Student: Which surface of the target does this binder cover? The target is a putative pre-16S rRNA nuclease from Betaproteobacteria, and the design is a 70-residue minibinder.

Target: MLKPMALITPITAMAFDYGTRRVGVAVGNSVTKAGEPLKTIAAPNSDTLFKDIEQLLAEWQPNQLVVGHPTHPDGAPHEMTAKAIRFGNQLHGRFQLPVAWVDERYTSAVLEGDAQMRDNLDAHSATLILEQYFSELDTNLNTKAAD

Starting design: PPTVAELFQMAKKEALTMTDDEIRELMRMLRDQLKKDITDIERRQIHQVLRMLEEVLKINARHRAIYGPQ

Computed backbone of the complex, before any changes:
């Protein structure tokens, strides 16, 4: 009968704008499709970073993680692409939550606009990643719902 | 009595399968929690799920207009 649109549980997603010195974090859900910036993690090492992430996961309990992977505007691989993929694999391995990747072309444009405003902009960039994920999810659901 | 954490998880897990009356009751319980001395994190959680539940009610109303009750 009808299986299609019954996402029985909303997708509650947490998105990450990965950088080597800072990681922006946002949270949102598939019903509102809106992202809320949570924080920018200024972590000097991997253990500190993942400890901070674990606390956010306990507080917000998302069922989906989203990682932006940077690309140049023409689609060429960015030097950070491999590191972002590795970060997403570490999230999956450590926390056993599904990880989706999103092309960061829109967030790259935001970061290029102001090199001096990095502290809170990383969390804002994570909201853009998350909202792009929901936009792509809607496209996939509409295609599937045609069944 | 349910805690904020329990209400937050109930909303996140069950919102799309609840009846409108159940949703309205959950929203009332969440709003009652806002009257209490709760943390900033709890307040943000409640507001996030209240916005989600309001949107579910709109989705359910549109669905009834297209397909009839249920």
């Amino acid at each position: 009968m009808l299986k299609p649109m019954a996402l029985i549980t909303p997708i509650t997603a947490m998105a990450f704008d990965y950088g080597t010195r800072r990681v922006g974090v946002a949270v949102g859900n598939s019903v509102t499709k809106a992202g809320e910036p949570l924080k920018t993690i200024a972590a000097p090492n991997s253990d500190t970073l993942f400890k901070d992430i674990e606390q956010l996961l306990a507080e917000w309990q998302p069922n989906q993680l989203v990682v932006g992977h940077p690309t140049h505007p023409d689609g060429a691989p960015h030097e950070m692409t491999a590191k972002a993929i590795r970060f997403g694999n570490q999230l999956h391995g450590r926390f056993q939550l599904p990880v989706a990747w999103v092309d960061e072309r829109y967030t790259s444009a935001v970061l290029e606009g102001d090199a001096q405003m990095r502290d809170n902009l990383d969390a804002h960039s994570a909201t853009l990643i998350l909202e792009q994920y929901f936009s792509e999810l809607d496209t996939n659901l509409n295609t599937k719902a045609a069944d | 009595p349910p805690t904020v954490a329990e209400l937050f998880q109930m909303a996140k897990k069950e919102a799309l399968t609840m009846t409108d009356d159940e949703i309205r009751e959950l929203m009332r319980m969440l709003r009652d929690q806002l009257k209490k001395d709760i943390t900033d994190i709890e307040r943000r959680q409640i507001h996030q799920v209240l916005r989600m539940l309001e949107e579910v009610l709109k989705i359910n109303a549109r669905h009834r207009a297209i397909y009839g009750p249920q």

Tutor: Binder helices 1 and 3 cover a patch that includes the target's loop residues I8, P10 and V31, strand residues T12, N29 and E36, and helical E59 and W60. All structures and binding effects here are computed, not measured.

Student: The first round is K13M. The binder's K13, on helix 1, only grazes target I8 and T9. Tell me plainly whether the swap helps or harms binding.

Tutor: It is predicted to harm, so K13 stays. The variant has no reliable modelled pose, and lysine's faint contacts don't explain the loss.

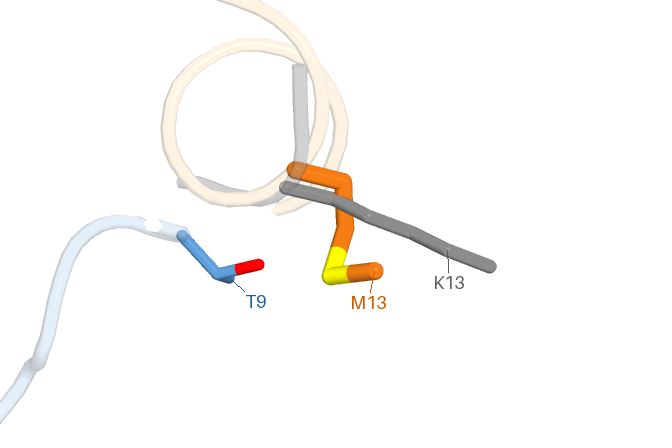
K13M near target T9, with the old side chain gray, the new one orange and the target blue. In every panel, a dashed line is a polar contact in that particular model; a bond that most other predictions lack is treated as absent in the text.

Student: Binder K12 rests against target T12 and hydrogen-bonds to the backbone of W60 and Q61. Should K12R go into affinity maturation?

Tutor: No; it seems to undermine predicted binding severely, leaving the binder's placement uncertain. Arginine keeps the charge, so its longer reach and broader tip may be what fits poorly.

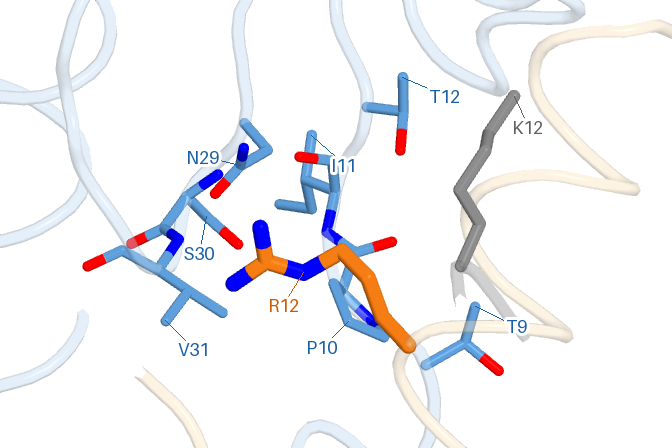
K12R laid onto the earlier pose, with target residues including P10, T12 and N29.

Student: On binder helix 3, M52 nestles against target P10, N29 and V31. Is binding lower or higher after M52Y?

Tutor: Much lower, by prediction, and no clear complex emerges. Methionine can bend to follow a surface, which a rigid tyrosine ring probably cannot do here.

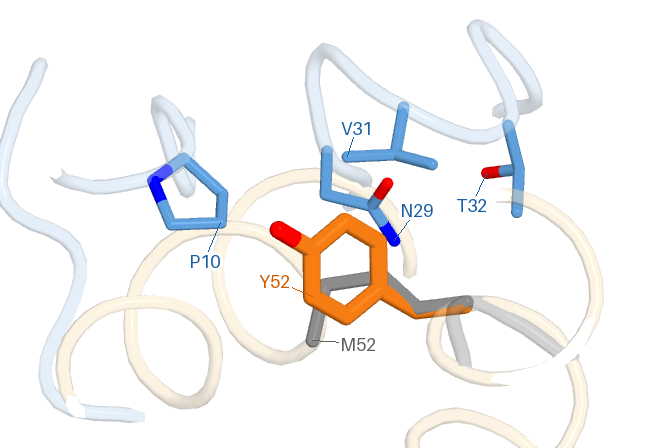
M52Y laid onto the earlier pose, beside target P10, N29, V31 and T32.

Student: Binder Q45 hydrogen-bonds to the backbone of target E59 and leans on W60. Is Q45G worth synthesizing for tighter binding?

Tutor: No, it is expected to bind far worse, and its pose is unresolved. Glycine has no side chain to make either contact, and may also loosen helix 3.

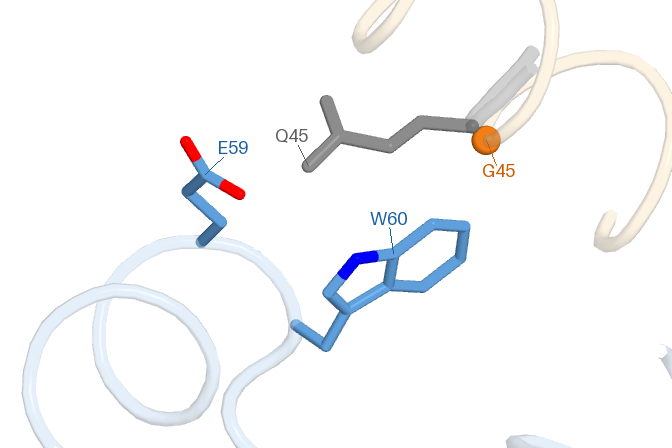
Q45G beside target E59 and W60.

Student: Binder L16, on helix 1, sits against target I8 and P10. Does binding get worse or better with L16R?

Tutor: Much worse, the predictions suggest, with no dependable pose. Those loop residues are nonpolar, so they probably offer little to compensate for burying a charge.

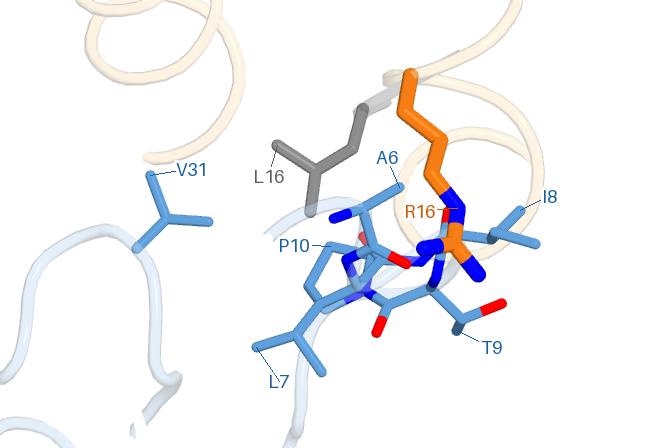
L16R laid onto the earlier pose, with target residues including I8, P10 and V31.

Student: Back to binder M52 and its contacts with target P10, N29 and V31. Would you classify M52W as affinity-enhancing, affinity-reducing or neutral?

Tutor: Strongly affinity-reducing, as computed. The binder cannot be placed with confidence. Both aromatic swaps fare badly, which suggests limited room, and the starting sequence remains the best design so far.

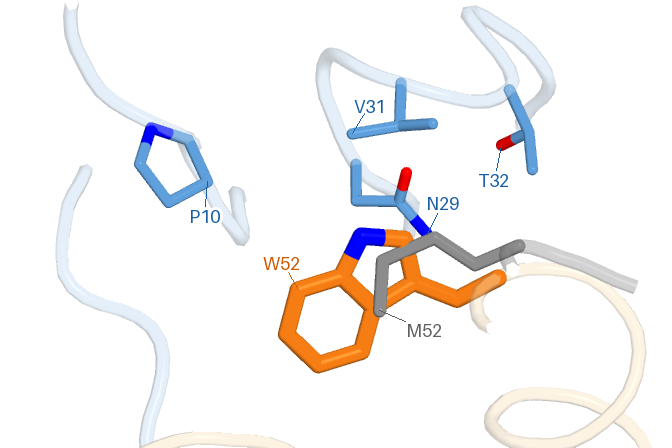
M52W beside target P10, N29, V31 and T32.

Student: K13Q changes the binder lysine that skims target I8 and T9. Does it help or harm?

Tutor: It helps predicted binding and joins the best design so far. Glutamine skims the same residues just as lightly, so the contacts don't explain the gain.

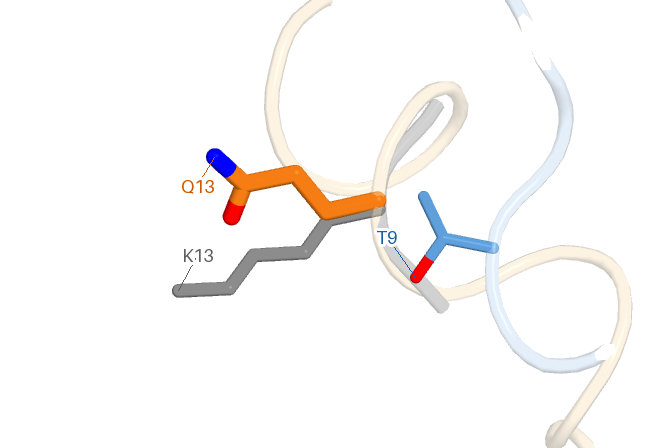
K13Q near target T9.

Student: On that background, K12I replaces the binder lysine that touches target T12 and bonds to the W60 and Q61 backbone. Should it go into affinity maturation?

Tutor: Yes; it seems to boost modelled binding, making K12I/K13Q the best design so far. Isoleucine lies against target T12 and Q61. Lysine's hydrogen bonds are gone, as is the one from binder Q9 to target Q61. Perhaps a compact, uncharged side chain fits well enough to outweigh them.

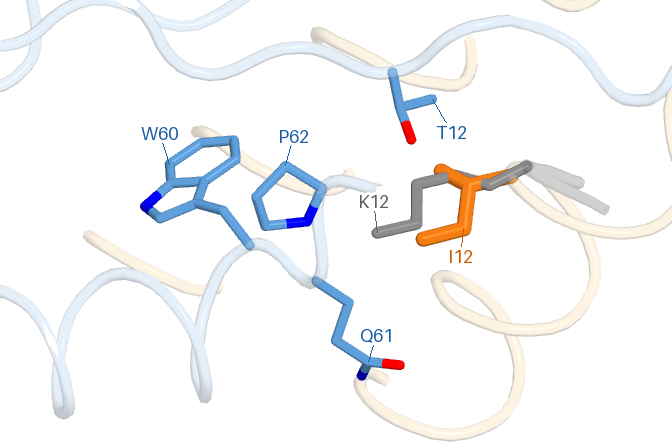
K12I with target T12, W60, Q61 and P62.

Student: Binder A15, on helix 1, makes no consistent contact with the target. Is binding lower or higher after A15V?

Tutor: Predicted binding is far lower, even though valine reaches target P10. An added contact need not be favorable: the branched side chain may crowd the loop or weaken its own helix.

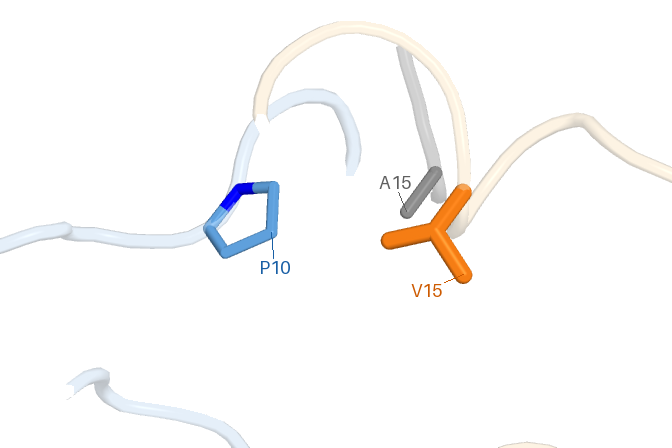
A15V near target P10.

Student: Binder H63, on helix 3, also lacks a lasting target contact. Is H63E worth making for tighter binding?

Tutor: Probably not; computed binding looks about the same, so H63 stays. Glutamate finds no partner either. Binder I12 loses its contact with target Q61, apparently at little cost.

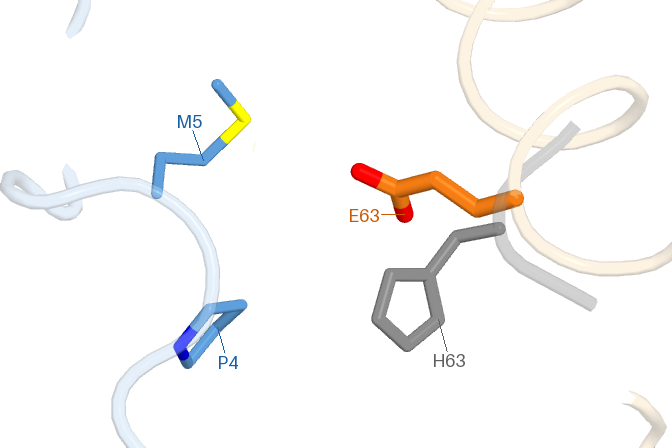
H63E with target P4 and M5.

Student: Binder I12 lies against target T12 and Q61 in the best design so far. Does binding get worse or better with I12N?

Tutor: Most likely neither, by prediction, so isoleucine is kept. Asparagine retains only the contact with target T12. Since a polar residue does about as well, modest size or lack of charge may matter more here than greasiness.

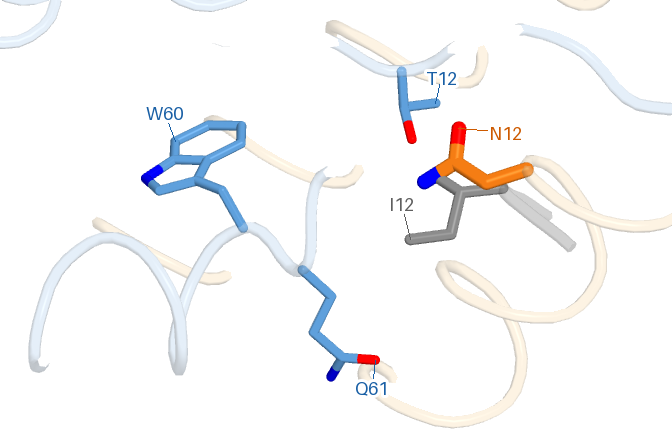
I12N beside target T12, W60 and Q61.

Student: A15Q replaces the binder alanine that has no regular partner on the target. Is it affinity-enhancing, affinity-reducing or neutral?

Tutor: Sharply affinity-reducing in the predictions, with no trustworthy pose. Glutamine is comfortable in helices, so its extra bulk or polarity is the likelier problem.

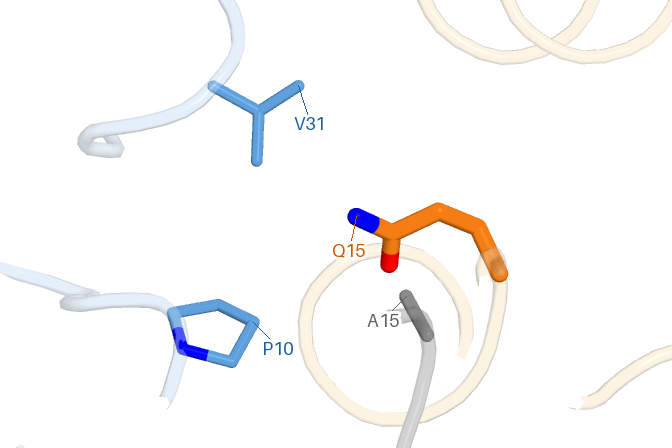
A15Q near target P10 and V31.

Student: And A15G, which strips the methyl group from that same alanine: does it help or harm?

Tutor: It greatly harms predicted binding, and the complex is again uncertain. Glycine cannot crowd anything, but it tends to destabilize helices. Alanine stays, and may suit this spot by being both small and a good helix former.

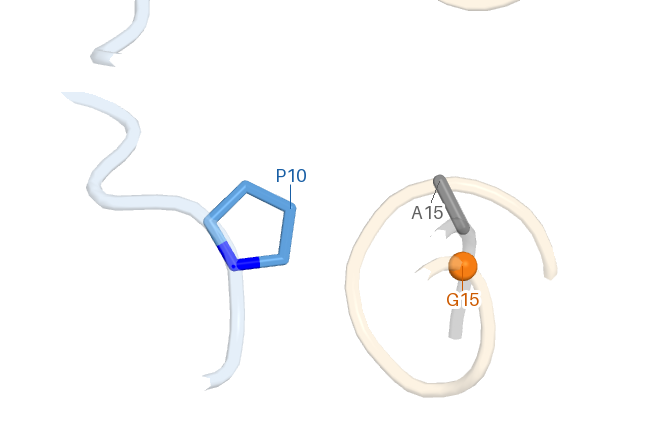
A15G laid onto the earlier pose, near target P10.

Student: Binder Q48, on helix 3, touches target W60. Should Q48F go into affinity maturation?

Tutor: Yes; it is predicted to boost binding and enters the best design so far. Phenylalanine keeps target W60 and also reaches T12, V27, G28 and N29, while binder I12 loses touch with target T12. The ring probably fills a hollow between the tryptophan and the strands, shielding nonpolar surface from water.

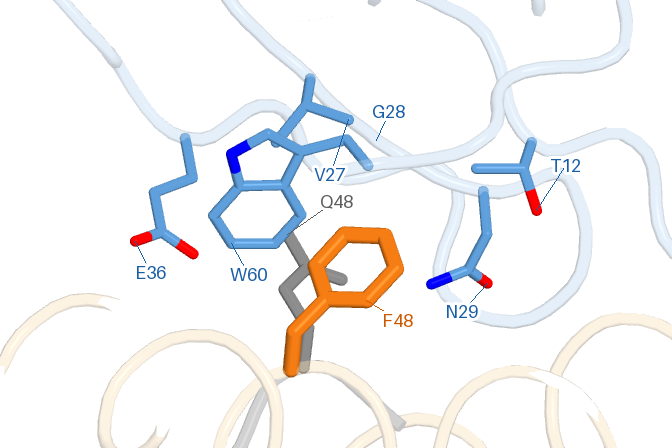
Q48F among target T12, V27, G28, N29, E36 and W60.

Student: With binder F48 spanning those strand residues and target W60, is binding lower or higher after F48R?

Tutor: Far lower, as modelled, so F48 stays. No convincing pose appears. Arginine presumably brings a charge into a site better suited to a nonpolar ring, even with the target's acidic E36 nearby.

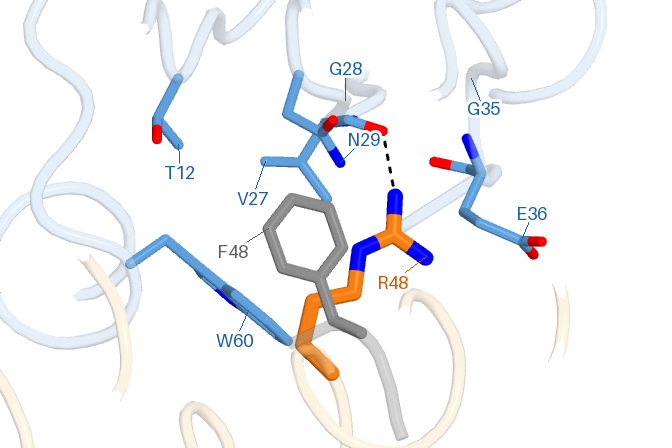
F48R with target residues including V27, N29, E36 and W60.

Student: Binder Q13 now brushes target I8, T9 and P10. Is Q13E worth synthesizing for tighter binding?

Tutor: Probably not; predicted binding looks essentially unchanged, and Q13 stays. Glutamate just brushes target T9 and P10, so this peripheral position seems to tolerate a negative charge.

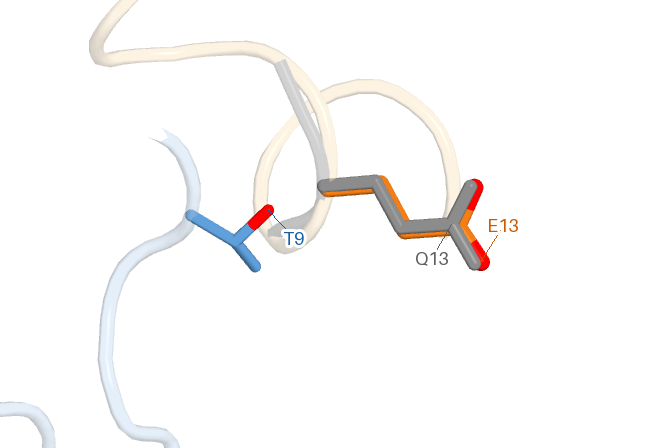
Q13E near target T9.

Student: Which design comes out best overall?

Tutor: K12I/K13Q/Q48F, which is predicted to bind far better than the start and has a confidently modelled interface.

Final design: PPTVAELFQMAIQEALTMTDDEIRELMRMLRDQLKKDITDIERRQIHFVLRMLEEVLKINARHRAIYGPQ

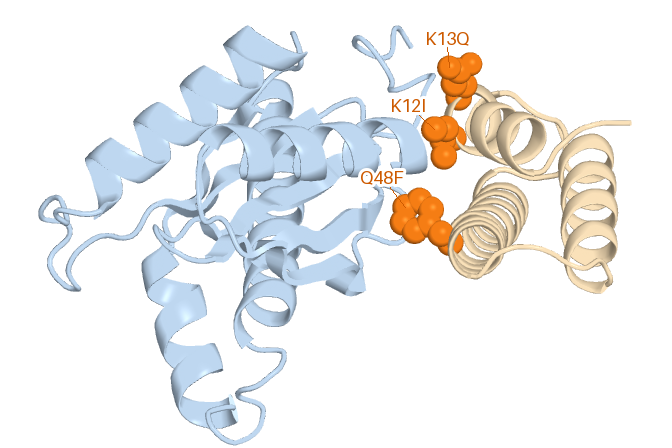
The final complex, with the target pale blue, the binder pale orange and the K12I/K13Q/Q48F side chains as orange spheres.

Student: So what does this target want from a binder?

Tutor: The predictions favor a nonpolar center with carefully sized side chains: phenylalanine at binder position 48 between target W60 and the strands, flexible methionine at 52 against target P10 and V31, and leucine at 16 on target I8 and P10. Beside these, they favor keeping binder Q45, which bonds to the backbone of target E59.

Other modelled contacts go untested by swaps. Binder R44 and R51 form salt bridges with target E36, while binder F8 meets target W60, binder T17 meets target I8, binder I41 meets target E59, and binder E55 and V56 meet target V31.

On binder helix 1, the predictions favor compact isoleucine or asparagine at 12, glutamine or glutamate over lysine or methionine at 13, and alanine at 15. They argue against arginine at 12, 16 or 48, large aromatic rings at 52, glycine at 45, and either enlarging or shrinking the side chain at 15.